The target is a secretion system C-terminal sorting domain-containing protein from Siphonobacter, or possibly one domain of it.

Target sequence: MKNFRYLLLALVFFACKKDKDPEIEKPEEPKKIYFTGITRTNTSGIIISTDSTDWKFNDTWVEQEEKLFSTTNETVCTTPHTHNIFAYPNPSDGIFSLYVKKDSATHVQIRLVDQDFKVILSRDTVFTGISLINVKATAPKDTIRMYYKFIDGTCVRKGHGDLLIQ

The binder is an 80-residue minibinder with this starting sequence: DPALAALLDKLIDEFFDLQNEIAAYVEQIEAIEREMRQHGHHHHNNHHDRKEIRELRKIIKVLQKEAEVVMKLILAVQAA

The predicted pose of the binder on its target:
């Protein structure tokens, strides 16, 4: 007999959403990030395991994500590229290296946020190579997200990578 | 120094090539593991899948050692 279908009877229990007493112009609750995992790296920067959504260049951002950056109505780049980015160690204690590969004319910007989109770090210029980042004093001991934008002239490439701070 | 900058760029390219290759093999292992779960633990042909995973892990270890060497070179060039 099928004995696992009763474990998944979780439908419709979203109906427990209470309609709060509406007030004029109530602020929207902030959205939360739902993490799928991290790409684990050791202190030498070596990949141990991967999360297939992390450290790519194929994001489509919603408005809350777009607002992390100075907004321009930027065209997404569709041409091939050899850019790359990742962080190590991951997990870390809030001190980690950010490793960036880009062309000399490419500009890179990052935003580090917690799950409630609270900005932990904002950098509008990131150079090729290894950059030391220290958010030990400000980051929660939790998973956080780095959003990055690689600006290639008139078009952009967007992505994110998740870091576990312990 | 433009010679050091060019060397650094080549070393960074090599490091990312190695890391992308490692990631691809890790994803292959994860795909095999998902397939093994779909066939259940009682399927005796999983012996071939476990052997393939072991071979992929050997390749990954070689690439990880190579990537570690390249990273050490990157750090040395940056310190110069």
């Amino acid at each position: 007999m099928k004995n696992f279908r009763y474990l998944l009877l979780a439908l419709v229990f979203f109906a427990c959403k209470k309609d709060k007493d509406p007030e004029i112009e109530k602020p929207e609750e902030p959205k939360k990030i739902y993490f799928t995992g991290i790409t684990r790296t050791n202190t030498s920067g070596i990949i141990i395991s991967t999360d297939s959504t992390d450290w790519k260049f194929n994001d489509t951002w919603v408005e809350q994500e777009e607002k992390l950056f100075s907004t321009t109505n930027e065209t997404v780049c569709t041409t091939p590229h050899t850019h790359n980015i990742f962080a190590y160690p991951n997990p870390s204690d809030g001190i980690f290296s950010l490793y960036v590969k880009k062309d000399s004319a490419t500009h890179v910007q990052i935003r580090l946020v917690d799950q409630d989109f609270k900005v932990i770090l904002s950098r509008d210029t990131v150079f090729t190579g290894i950059s030391l980042i220290n958010v030990k004093a400000t980051a929660p001991k939790d998973t956080i997200r780095m959003y990055y934008k690689f600006i290639d002239g008139t078009c952009v490439r967007k992505g994110h990578g998740d870091l576990l701070i312990q | 120094d433009p010679a050091l900058a060019a060397l650094l760029d080549k070393l960074i390219d090599e490091f990312f090539d190695l890391q992308n290759e490692i990631a691809a093999y890790v994803e292959q292992i994860e795909a095999i593991e998902r397939e093994m779960r779909q066939h259940g633990h009682h399927h005796h042909n999983n012996h071939h899948d476990r052997k393939e995973i072991r071979e992929l892990r050997k390749i990954i270890k070689v690439l990880q050692k190579e990537a570690e060497v390249v990273m050490k070179l990157i750090l040395a060039v940056q310190a110069a």

The site combines strands and loops. The target's strands present aromatic Phe86, Tyr88 and Tyr99 along with Asn84, Lys101 and Ile130, and a loop from Ser44 to Thr50 offers isoleucines and backbone groups. The binder meets this surface mainly with its first helix, helped by the second. Structures and outcomes here are computed rather than measured, with each change in binding reflecting how a structure prediction model rates that variant's interface.

The first design combines Phe16→Ile and Val26→His in the first helix with Met71→Leu in the second. Phe16 lies against the target's Asn84, Phe86, Tyr99 and Lys101, Val26 against its Ser49, and Met71 against its Tyr88 and Tyr99. Predicted affinity falls. The binder cannot be placed reliably, and the three edits cannot be judged separately.

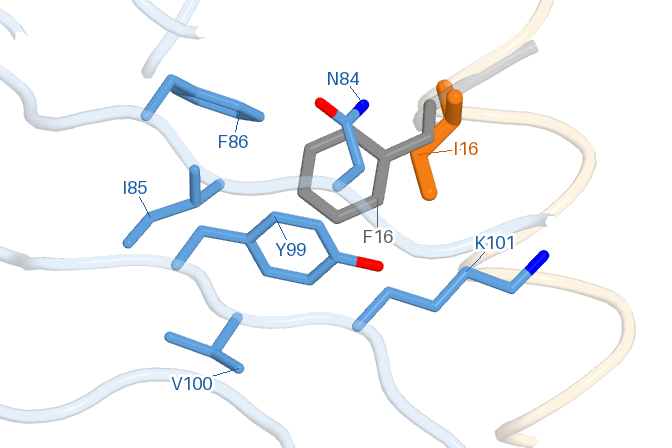
Phe16→Ile near target Asn84, Phe86, Tyr99 and Lys101, with the old side chain gray, the new one orange and target residues blue. Throughout, dashed lines are the polar contacts of just the one model drawn; the text follows the consensus of the predictions, so the two can differ.

Back on the starting design, Phe15→Tyr adds a hydroxyl to a ring that touches the target's Gly45, Ile46, Phe86 and Tyr99. Predicted affinity drops, and no dependable pose emerges. Perhaps this spot between loop and strands has no room or partner for the hydroxyl.

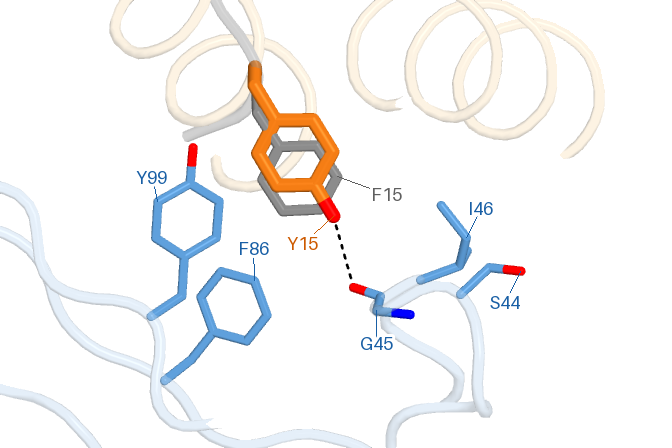
Phe15→Tyr among target Gly45, Ile46, Phe86 and Tyr99.

Further along the first helix, Glu30→Gln changes a residue that only grazes the target's Thr50. Predicted affinity rises. Gln30 hydrogen bonds to both the backbone and side chain of that threonine, probably because an amide can donate hydrogen bonds where a carboxylate only accepts them. This becomes the best design so far.

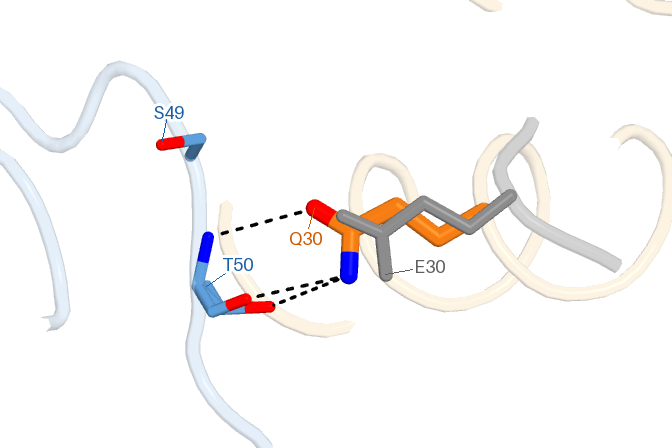
Glu30→Gln beside target Ser49 and Thr50.

With Gln30 in place, Glu27→His replaces a residue that forms a salt bridge with the target's Lys56. The result is a fall in predicted affinity. His27 finds no lasting partner, and the binder's Glu68 leaves target Ile46. Losing the charge pair may be the cost in this setting, and Glu27 stays.

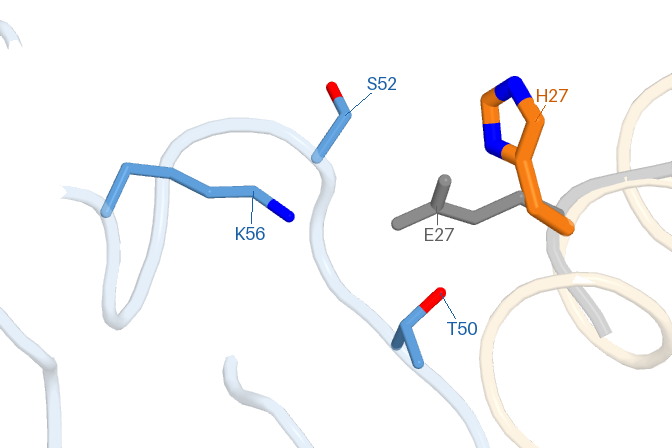
Glu27→His with target Thr50, Ser52 and Lys56.

Val26→Gln puts a longer, polar side chain where valine rests on the target's Ser49. Predicted affinity falls. Gln26 hydrogen bonds to the backbone of target Ile48 and touches Thr50, but the binder's Phe15 loses target Phe86 and Tyr99, and its Asp13 loses a salt bridge. The local gain seems to come at the expense of the rest of the helix.

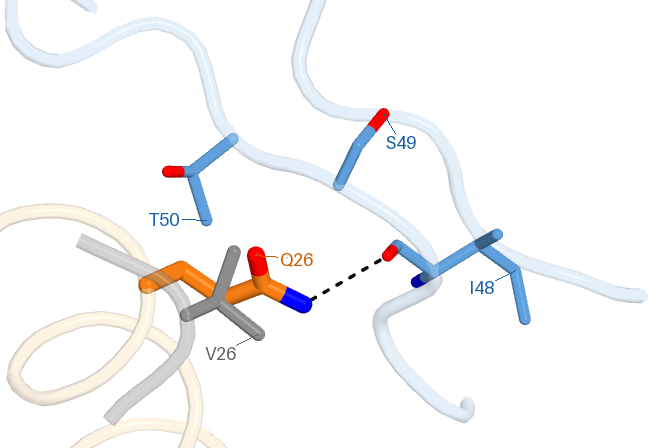
Val26→Gln against target Ile48, Ser49 and Thr50.

Asp13→Trp changes the residue that makes that salt bridge, whose partner is the target's Lys101. Predicted affinity is essentially unchanged. The indole rests against the lysine and the binder's Glu68 gains a hydrogen bond to target Asn42, which may together offset the lost charge pair. The edit is not kept.

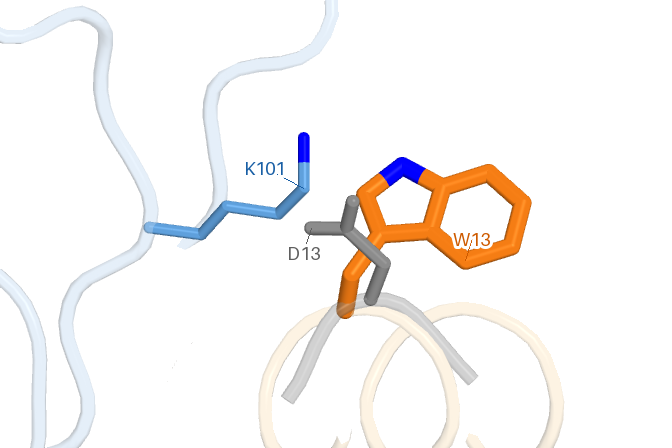
Asp13→Trp next to target Lys101.

The next design joins Phe16→Val, over the target's strands, with Val26→Leu, at its Ser49, and Gln38→Glu, which has no regular target partner. Predicted affinity holds about level. Val16 keeps only target Asn84 and Tyr99, while Leu26 spreads across target Ile48, Ser49 and Thr50. Gains and losses may cancel, or the ring at position 16 may contribute little. The best design so far still carries only Glu30→Gln.

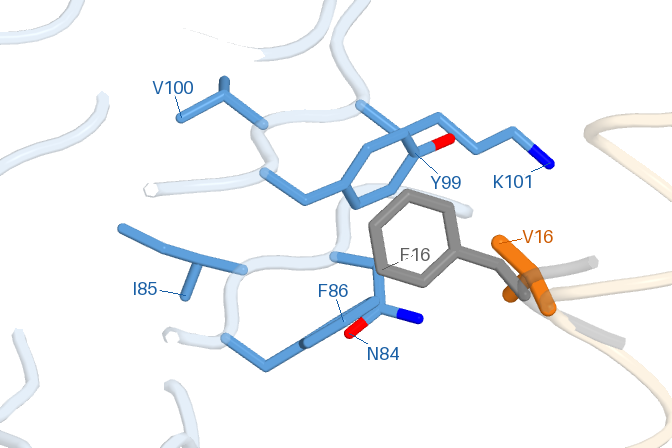
Phe16→Val facing target Asn84, Phe86, Tyr99 and Lys101.

Gln19→Leu swaps out an amide that hydrogen bonds to the backbone of target Gly45 and lies against Ile46 and Ile47. Here predicted affinity falls. Leu19 touches target Ile47 and Phe86, while the binder's Phe15 loses target Ile46 and Phe86. New contacts appear earlier in the helix, but apparently do not repay the lost backbone bond and disturbed packing.

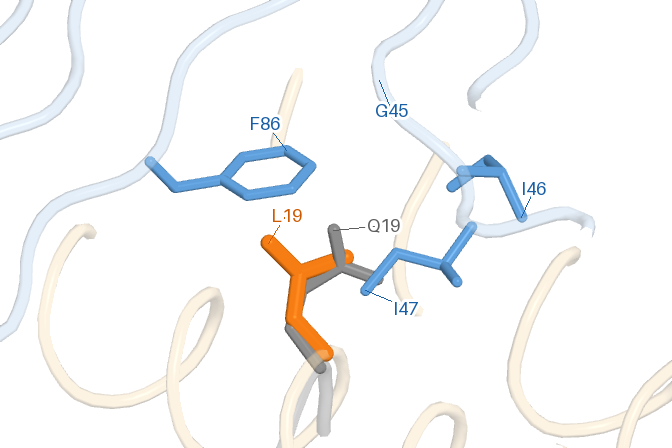
Gln19→Leu beside target Gly45, Ile46, Ile47 and Phe86.

Ala23→Gly, Gln30→Ile and Glu68→Ser come together. Ala23 brushes the target's Ile47 and Thr50, Gln30 bonds to that threonine, and Glu68 reaches target Ile46 from the second helix. Predicted affinity falls sharply, leaving no trustworthy pose. Isoleucine cannot make the amide's hydrogen bonds and glycine tends to loosen helices, though no one edit can be blamed.

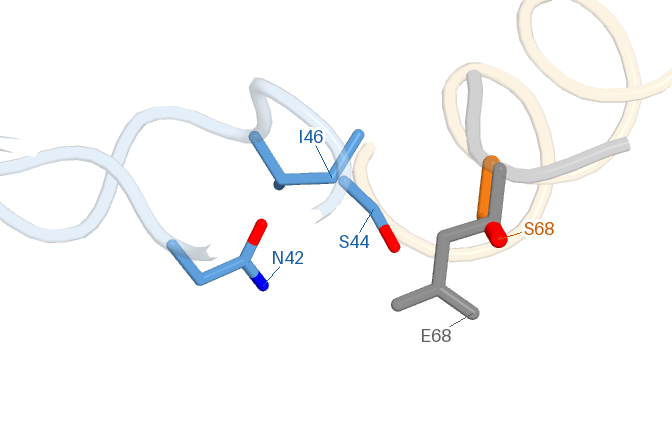
Glu68→Ser near target Asn42, Ser44 and Ile46.

Another design combines Asn20→Leu, Glu27→Gly and Glu68→Phe. The old residues supply, respectively, a hydrogen bond to target Asn84, the salt bridge to Lys56 and contact with Ile46. The fall in predicted affinity is large, and the binder's placement is uncertain. Lost polar contacts, a glycine within a helix and a bulky new ring could each contribute.

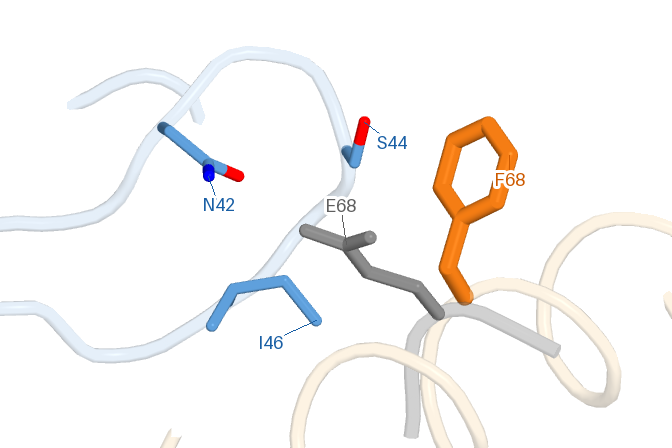
Glu68→Phe near target Asn42, Ser44 and Ile46.

Phe16→Asp, made alone, puts a small acid where the ring covers the target's Asn84, Phe86, Tyr99 and Lys101. Predicted affinity rises sharply. Asp16 hydrogen bonds to Asn84 and Tyr99 and forms a salt bridge with Lys101, and the backbone of the binder's Ile12 also bonds to target Tyr99. Aspartate seems to satisfy polar groups that the ring merely covered. Some contacts elsewhere go, including the binder's Glu27 salt bridge, yet this is now the best design so far.

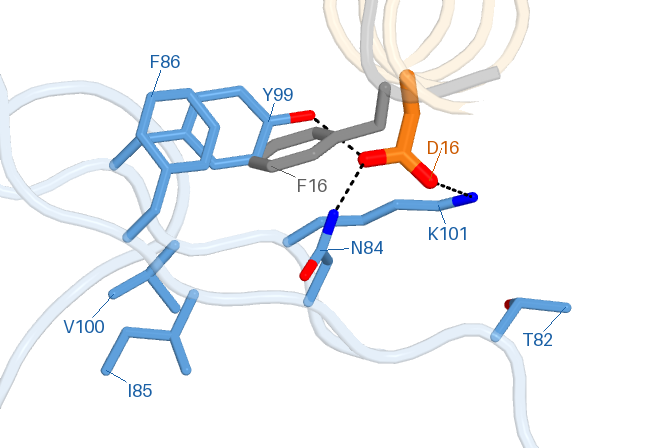
Phe16→Asp among target Asn84, Phe86, Tyr99 and Lys101.

Asp16→Gln then exchanges that acid, with its hydrogen bonds and salt bridge, for a longer neutral amide. There is little change in predicted affinity. Gln16 still bonds to target Asn84 and Tyr99 and simply leans on Lys101, suggesting that the hydrogen bonds matter more than the charge. Asp16 is retained.

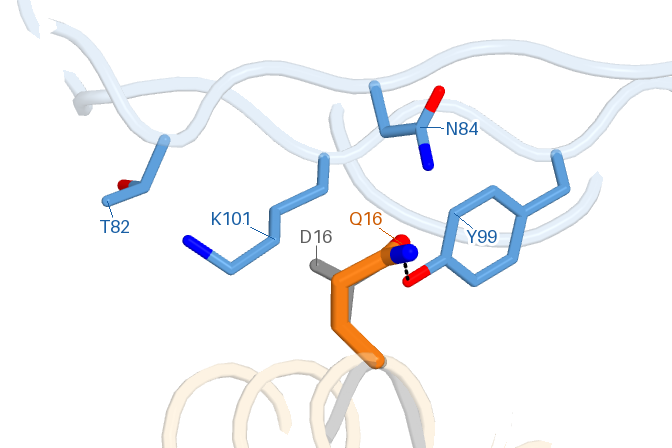
Asp16→Gln with target Asn84, Tyr99 and Lys101.

Ile12→Met arrives with Ile29→Val and Gln38→Glu, all in the first helix. Ile12 sits against the target's Tyr99 and Lys101, while the other two make no consistent contact. Predicted affinity rises. Met12 keeps the old contacts and extends to target Thr128 and Gly129, although the binder's Asp16 loses its salt bridge. Val29 and Glu38 stay off the interface, so methionine's flexible reach is a plausible explanation, but no design isolates it. All three edits carry forward.

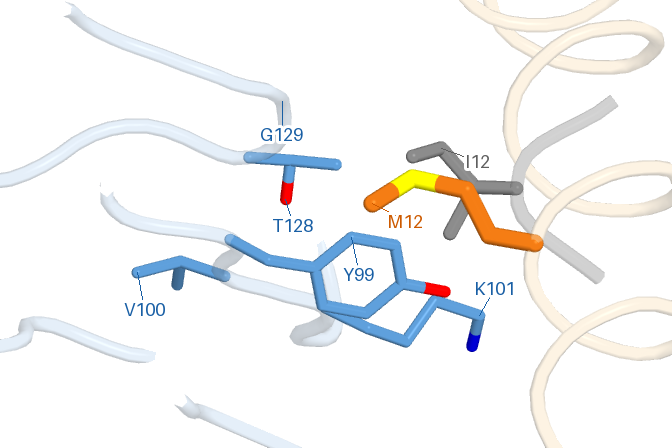
Ile12→Met near target Tyr99, Lys101, Thr128 and Gly129.

On that background come Gln19→Ile, Val26→Asn and Gln78→Tyr. Gln19 bonds to the target backbone at Gly45 and Ile47, Val26 touches target Ile48 and Ser49, and Gln78, in the second helix, rests on target Ile130 and bonds to its backbone. Predicted affinity falls steeply. Ile19 retains only packing with Ile47, Asn26 skims the loop, and Tyr78 keeps the hydrogen bond without the packing. A looser hold on the loop is a likely factor, in line with Gln19→Leu.

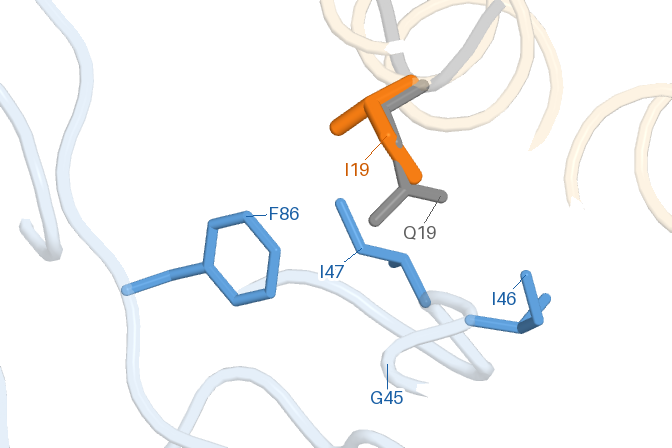
Gln19→Ile beside target Gly45, Ile46, Ile47 and Phe86.

Asp9→Glu lengthens an acid that touches the target's Lys101 from early in the first helix. Predicted affinity stays about where it was. Glu9 has no stable contact, but the binder's Asp16 regains its salt bridge and its Glu68 bonds to target Ser44, possibly an even trade. The best design so far keeps Asp9.

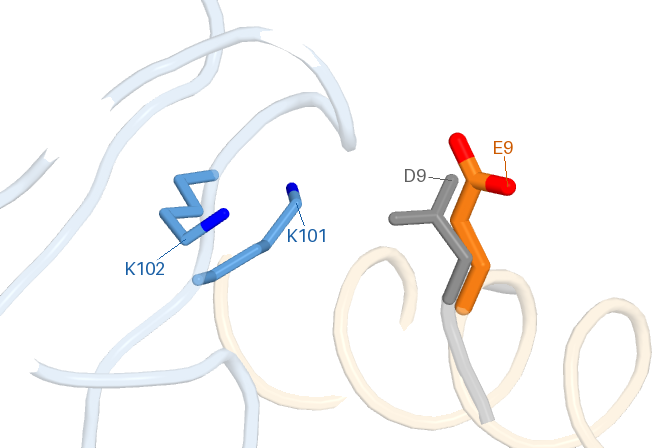
Asp9→Glu near target Lys101 and Lys102.

Phe15→Leu, Gln19→Ser and Ala23→Ser alter successive turns of the first helix. Phe15 contacts the target's Ile46, Phe86 and Tyr99, Gln19 bonds to the loop backbone, and Ala23 lightly meets target Ile47 and Thr50. Predicted affinity falls. Leu15 reaches only Tyr99, Ser19 scarcely meets Ile47, and Ser23 remains marginal. The smaller side chains at 15 and 19 probably cannot span the gap, though their effects are not separated.

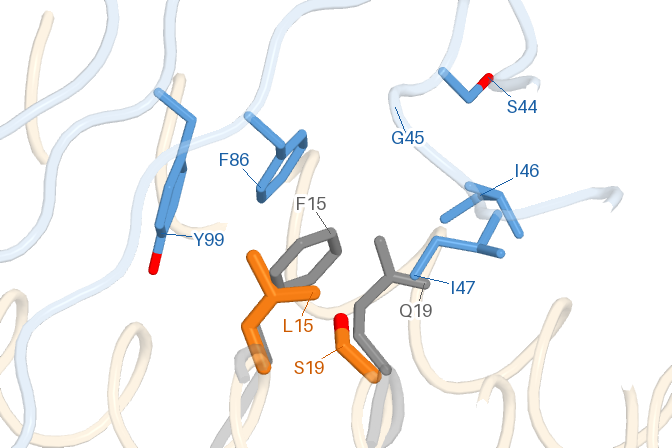
Phe15→Leu and Gln19→Ser with target Gly45, Ile46, Ile47, Phe86 and Tyr99.

The best design overall carries Ile12→Met, Phe16→Asp, Ile29→Val, Glu30→Gln and Gln38→Glu. Its predicted affinity is far above that of the start, and its interface is modelled with confidence.

Final sequence: DPALAALLDKLMDEFDDLQNEIAAYVEQVQAIEREMREHGHHHHNNHHDRKEIRELRKIIKVLQKEAEVVMKLILAVQAA

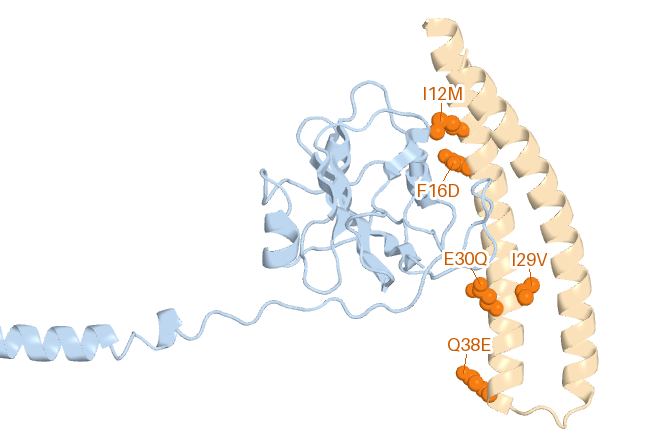
The final complex, with the target pale blue, the binder pale orange and side chains that differ from the start as orange spheres.

The predictions favor a binder whose first helix pairs well-placed hydrogen bonds with hydrophobic packing. The clearest preference is at position 16, for a polar side chain such as aspartate or glutamine that bonds to the target's Asn84 and Tyr99. Beside it they favor phenylalanine at 15, bridging loop and strands, and more tentatively methionine at 12. Along the target's loop they favor glutamine at 19 for the backbone of Gly45 and Ile47, glutamine at 30 for Thr50, and a nonpolar residue such as valine at 26. The second helix supports these through Gln64, Met71 and Gln78, none of them tested alone.

Binder positions 9 and 13 look more forgiving, and no particular salt bridge to the target's Lys101 appears essential. The predictions argue against tyrosine at 15, a hydrophobic residue at 19, glutamine at 26 and histidine at 27, and, on the weaker evidence of combined edits, against glycine within the first helix.